User: The target is a lactococcin 972 family bacteriocin from Brachybacterium muris.

Target sequence: MTAAEAVVVTKYPCGGTWRYESSVPRDILVFSSYFNSRTVHRASVINGNGVYKESGWKNSGVNADASVMGTDKVDEAYYANKNPERYCK

Starting nanobody, numbered sequentially along the chain: QVQLVESGGGLVQAGGSLRLSCAASGIIDSILYVAWYRQDPGKQRALVARIFRNGGTNYDDSVKGRFTISRDNAKNTVHLQMNSLKPEDTAVYYCNAPLIHTDDPYWGQGTQVTVSS

Advisor: All structures and binding effects here are computed predictions, not laboratory measurements.

User: How does a variant with p.Asp104Lys compare in affinity?

Advisor: Its predicted affinity is much lower. The binder's Asp104, in CDR3, has no steady target contact, yet with lysine the complex cannot be placed reliably. Charge reversal may matter, but the contacts give no explanation. The starting sequence remains the working design.

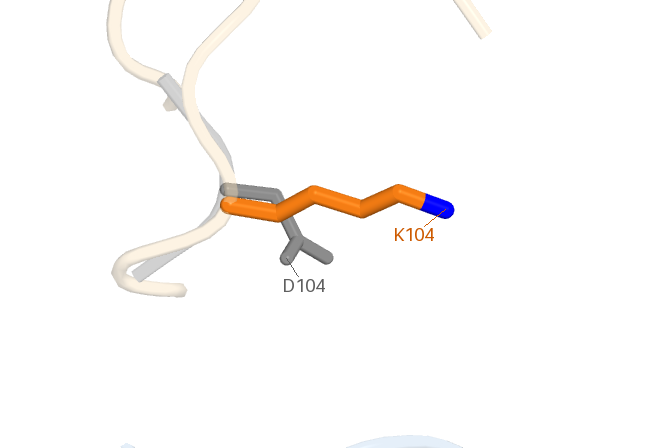
The p.Asp104Lys site, with no target residue near enough to draw; close-ups show old side chains in gray, new ones in orange and target residues in blue. The close-ups each come from a single predicted structure, whose polar contacts are dashed; the text counts only contacts that most of the models share.

User: Does p.Gly56Ala improve the fit?

Advisor: Yes, predicted binding improves, and the swap joins the working design. In CDR2, glycine only grazes the target's Gly50, while alanine also brushes Asn47 and Gly48. The added methyl may fill a little space or steady the binder's loop.

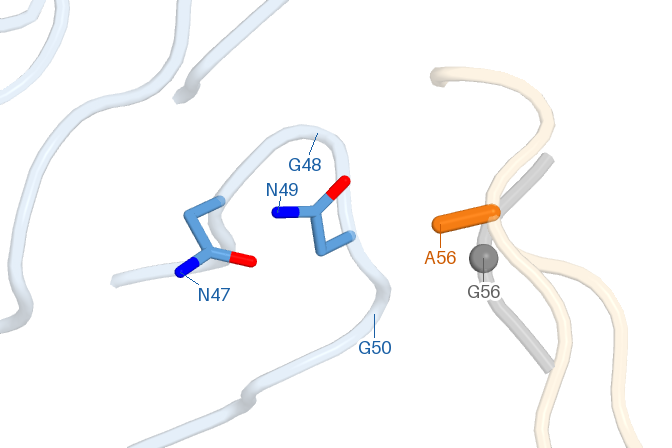
The p.Gly56Ala swap beside target Asn47, Gly48, Asn49 and Gly50.

User: Does p.Asp103Glu make a weaker binder?

Advisor: Yes, it is predicted to be weaker, so aspartate stays. Both CDR3 side chains rest against the target's Trp57 and Lys82, but only aspartate forms a salt bridge with that lysine. The extra methylene probably misplaces the charge.

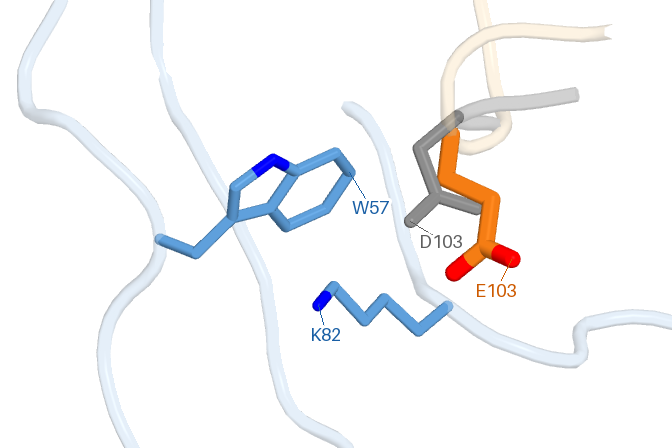
The p.Asp103Glu swap with target Trp57 and Lys82.

User: What happens to affinity with p.Phe52Trp?

Advisor: Predicted affinity rises, and the swap is kept. Both rings at this CDR2 position lie against the target's Ile46 and Tyr52. The larger indole plausibly covers that hydrophobic patch better, although the binder's Asn54 loses its contact with Ile46.

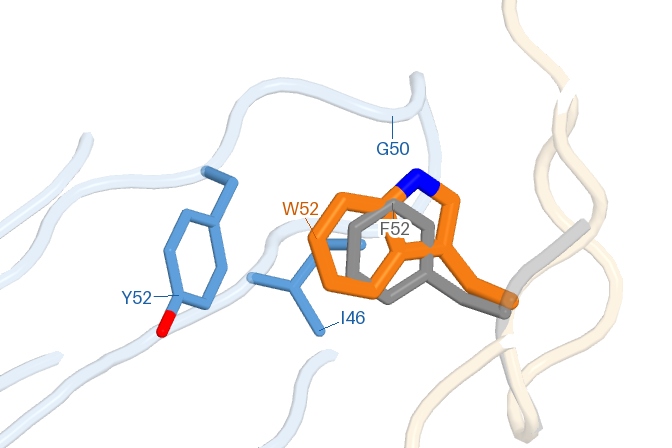
The p.Phe52Trp swap with target Ile46, Gly50 and Tyr52.

User: Is the interface more complementary with p.Thr102Ile?

Advisor: No, modelled binding worsens, so threonine stays. In CDR3, it hydrogen-bonds to the backbone of the target's Asn81 and sits against Pro84, whereas isoleucine merely skims Arg42. The binder's His101 also loses its backbone bond to Asn81, and Asp103 its salt bridge to Lys82. New contacts appear elsewhere, but apparently cannot make up for the shifted loop.

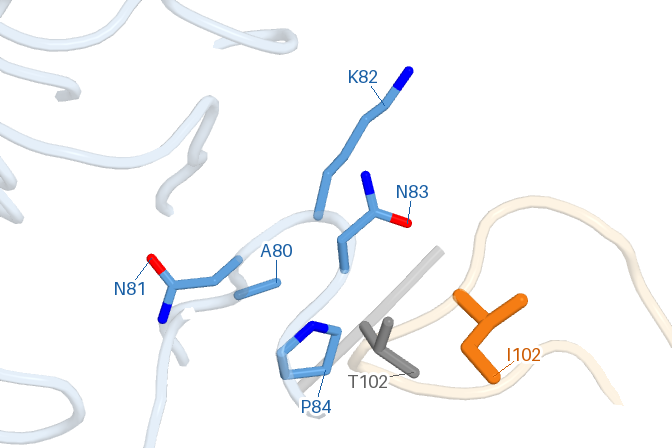
The p.Thr102Ile swap beside the target stretch from Ala80 to Pro84.

User: Is binding weaker with p.Ile100Arg?

Advisor: Yes, far weaker in the prediction, and the swap is dropped. This CDR3 isoleucine leans on the target's Tyr78, while arginine yields no dependable binding arrangement. A long, charged side chain seems a poor substitute for a compact hydrophobic one.

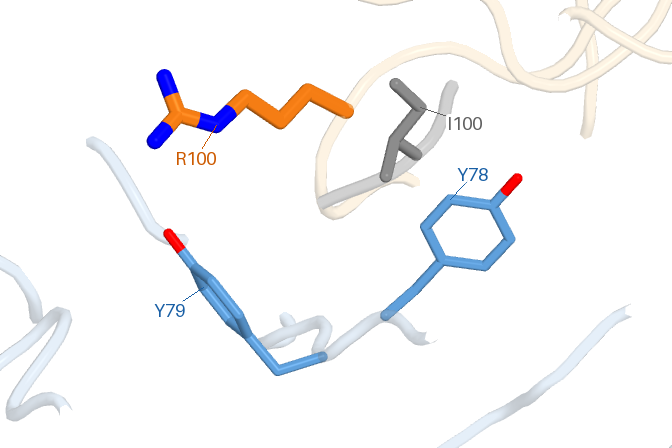
The p.Ile100Arg variant overlaid on the working design's pose, with target Tyr78 and Tyr79.

User: How does p.His101Trp compare with the working design?

Advisor: Its expected affinity is lower, so histidine stays. This CDR3 residue lies against the target's Tyr79, hydrogen-bonds to its backbone, and pairs backbone to backbone with Asn81. Tryptophan trades all that for contact with Pro84, and the binder's Thr102 loses its hold on Asn81 and Pro84. The indole may be too bulky to sit as histidine does.

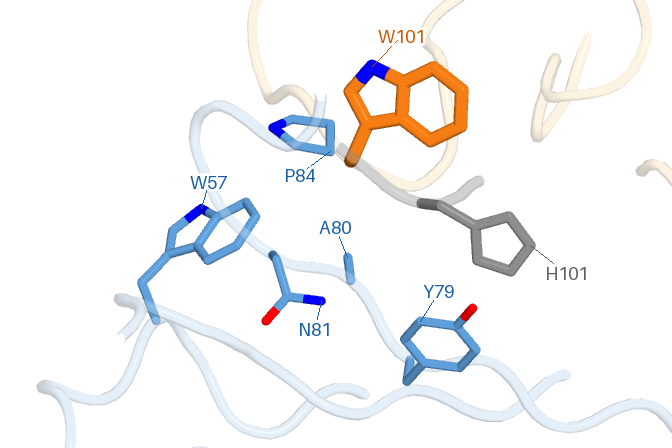
The p.His101Trp swap with target Trp57, Tyr79, Ala80, Asn81 and Pro84.

User: Does p.His101Phe improve complementarity?

Advisor: No, predicted binding worsens, and it is set aside. Phenylalanine contacts the target's Tyr79 and Ala80 but makes neither of histidine's hydrogen bonds. The binder's Thr102 again lets go, while Asp103 gains a salt bridge to the target's Arg42. A ring alone appears insufficient here.

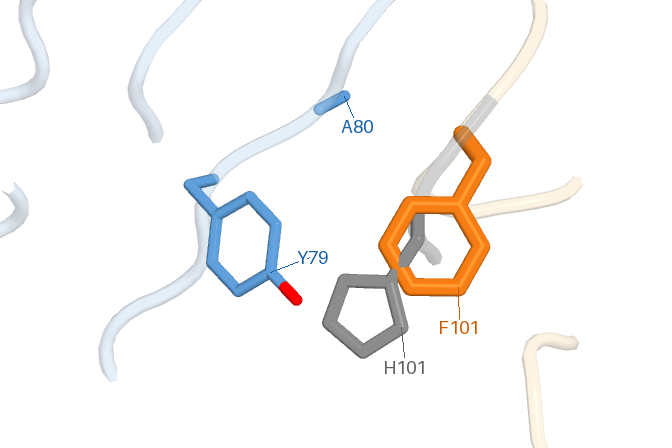
The p.His101Phe swap with target Tyr79 and Ala80.

User: Does p.Asn54Ser weaken the binder?

Advisor: Yes, predicted binding is much weaker, so asparagine stays. From CDR2, it hydrogen-bonds to the target backbone at Asn47 and Val74 and nestles against Val74 and Glu76. Serine gives no trustworthy pose, perhaps because it is too short to span this site.

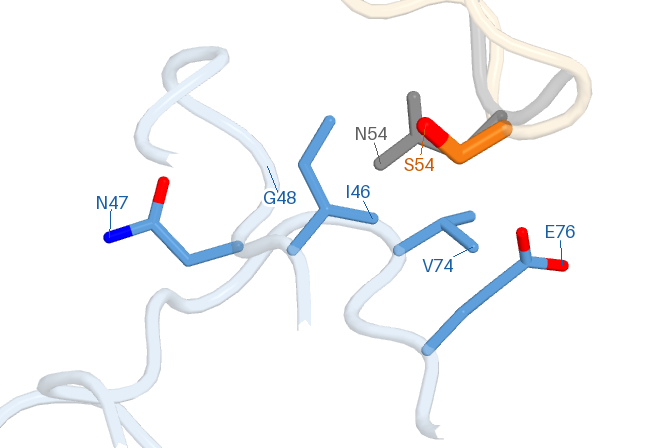
The p.Asn54Ser swap with target Ile46, Asn47, Gly48, Val74 and Glu76.

User: Where does p.Ile100Phe leave affinity?

Advisor: Much lower, by prediction, and isoleucine is retained. Phenylalanine still meets the target's Tyr78, and its backbone gains a hydrogen bond to Arg42. However, the binder's Arg53 loses its salt bridge to the target's Glu76, and His101 comes away from Tyr79. The larger ring seems to displace other anchors.

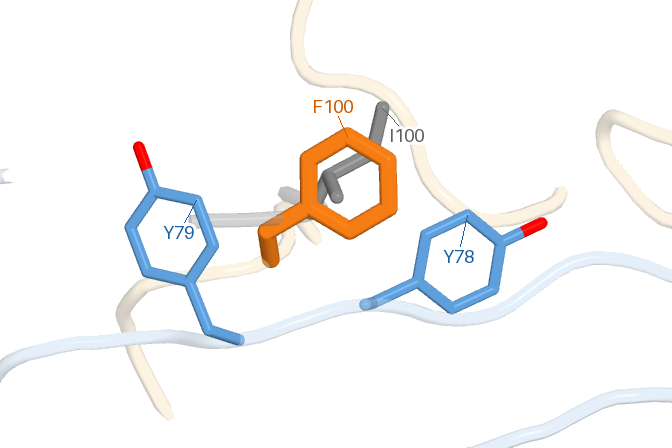
The p.Ile100Phe swap with target Tyr78 and Tyr79.

User: Does p.Pro105Glu suit the interface better?

Advisor: Yes, computed binding improves, and the swap enters the working design. Neither residue at this CDR3 position touches the target steadily, and the binder's Thr102 even loses its hydrogen bond to Asn81. The contacts do not explain the gain; altered loop flexibility or added negative charge might.

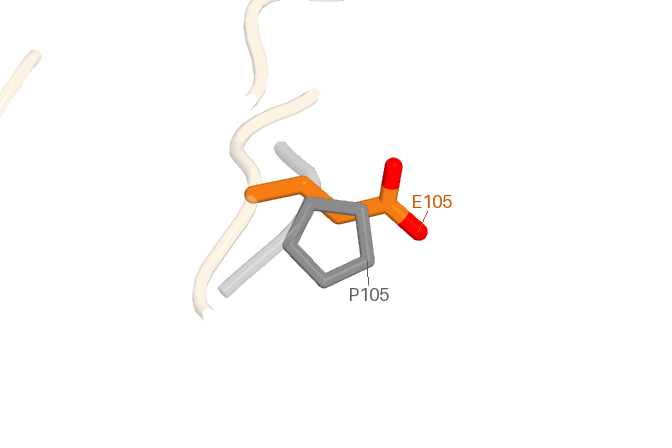
The p.Pro105Glu site, with no target residue near enough to draw.

User: Is a variant with p.Asn54Met weaker?

Advisor: No, it is predicted to be about equivalent, and the working design keeps asparagine. Methionine gives up both hydrogen bonds to the target backbone but lies against Ile46, Val74 and Glu76. Given serine's result, filling this site seems important, and extra packing may stand in for hydrogen bonding.

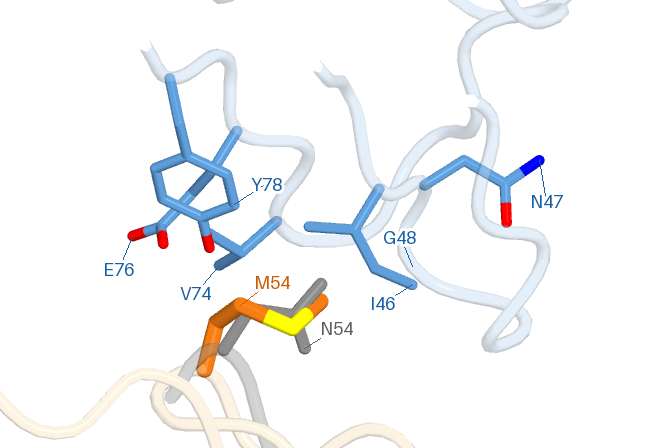
The p.Asn54Met swap with target Ile46, Asn47, Gly48, Val74, Glu76 and Tyr78.

User: How does affinity respond to p.Arg53Glu?

Advisor: Predicted affinity falls sharply, so arginine stays. This CDR2 residue forms a salt bridge with the target's Glu76 and lies along Tyr78. Glutamate hardly reaches either, and its negative charge probably repels Glu76.

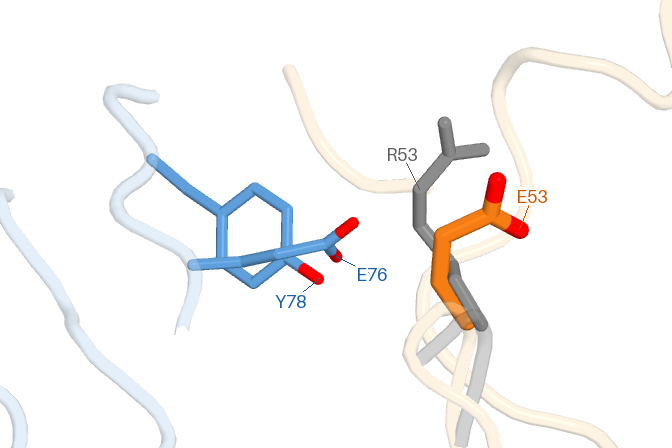
The p.Arg53Glu swap with target Glu76 and Tyr78.

User: Does p.Thr102Leu give a better fit?

Advisor: No, modelled binding worsens, and threonine remains. Both residues touch the target's Pro84, so the contacts leave the drop unexplained. Together with the isoleucine variant, it suggests that this position prefers something small or polar.

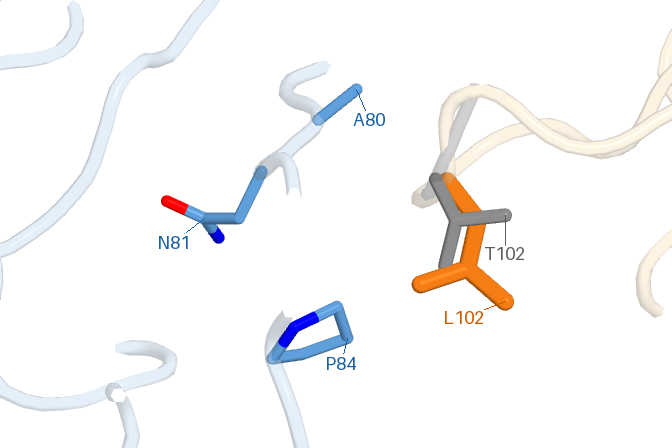
The p.Thr102Leu swap with target Ala80, Asn81 and Pro84.

User: Does p.His101Ser cost binding strength?

Advisor: Yes, the predicted loss is large, and histidine is kept. Serine preserves the backbone pairing with the target's Asn81 but loses both the packing and the hydrogen bond at Tyr79. Across the swaps here, histidine's combination of a modest ring and polar nitrogens appears to be what fits.

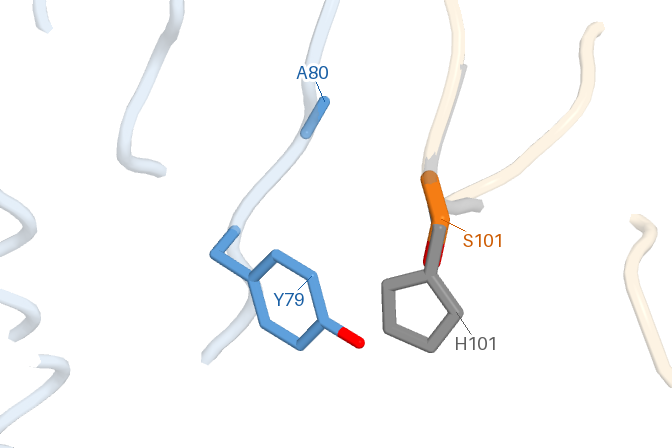
The p.His101Ser swap with target Tyr79 and Ala80.

User: How does p.Trp52Met compare in affinity?

Advisor: It is predicted to be much lower, so tryptophan stays. Methionine touches the same target residues, Ile46 and Tyr52, so the identity of the contacts is no guide. The order of tryptophan, phenylalanine, then methionine suggests that a broad, rigid aromatic face matters.

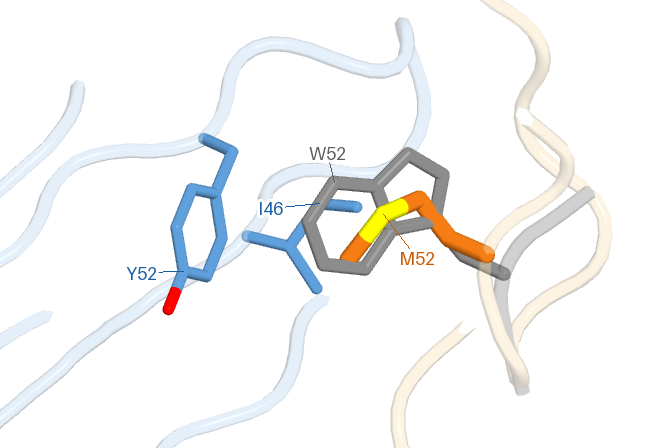
The p.Trp52Met swap with target Ile46 and Tyr52.

User: Does p.Arg53Trp improve complementarity?

Advisor: No, predicted binding worsens greatly, and arginine remains. Arginine engages the target's Glu76 and Tyr78, whereas tryptophan leaves the complex without a reliable pose. Like glutamate, it cannot supply the positive charge that Glu76 appears to need.

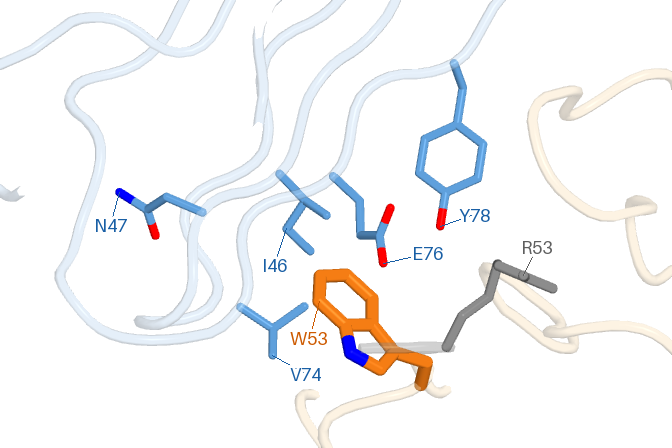
The p.Arg53Trp swap with target Ile46, Asn47, Val74, Glu76 and Tyr78.

User: Which design is best overall, and what does this target want from a binder?

Advisor: The best carries p.Phe52Trp+p.Gly56Ala+p.Pro105Glu. It is predicted to bind far better than the starting nanobody, with a confidently modelled interface.

Final sequence: QVQLVESGGGLVQAGGSLRLSCAASGIIDSILYVAWYRQDPGKQRALVARIWRNGATNYDDSVKGRFTISRDNAKNTVHLQMNSLKPEDTAVYYCNAPLIHTDDEYWGQGTQVTVSS

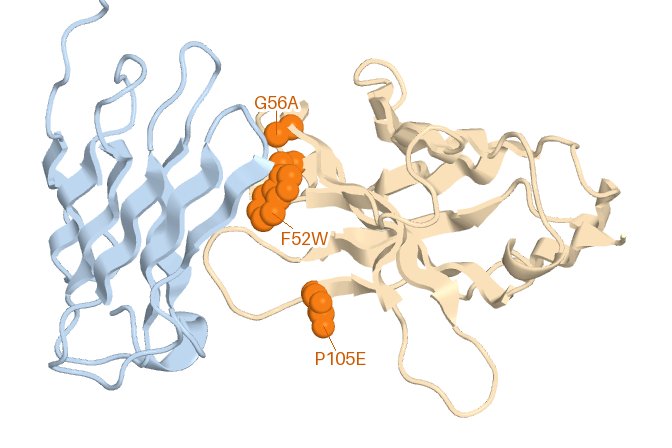
The final complex, with the target in pale blue, the binder in pale orange and the changed side chains as orange spheres.

In CDR2, the predictions favor a large aromatic at binder position 52 over the target's Ile46 and Tyr52, and arginine at 53 to pair with Glu76. Position 54 takes asparagine or methionine to fill the site by the target's Val74, and alanine is preferred to glycine at 56. The binder's Asn58 bonds to the target backbone at Gly50, and Leu32 in CDR1 contacts Tyr78, though neither is varied.

In CDR3, they favor compact, hydrophobic isoleucine at 100 against the target's Tyr78, histidine at 101 for Tyr79 and Asn81, and threonine at 102 by Pro84. Aspartate is preferred at 103 beside the target's Trp57 and Lys82, although its salt bridge is absent from the final model. Acidic residues are favored at 104 and 105 despite making no steady contact.

The predictions argue against losing the aromatic ring at 52 or the positive charge at 53, shrinking 54 or 101 to serine, adding bulk at 100 through 103, and placing lysine at 104.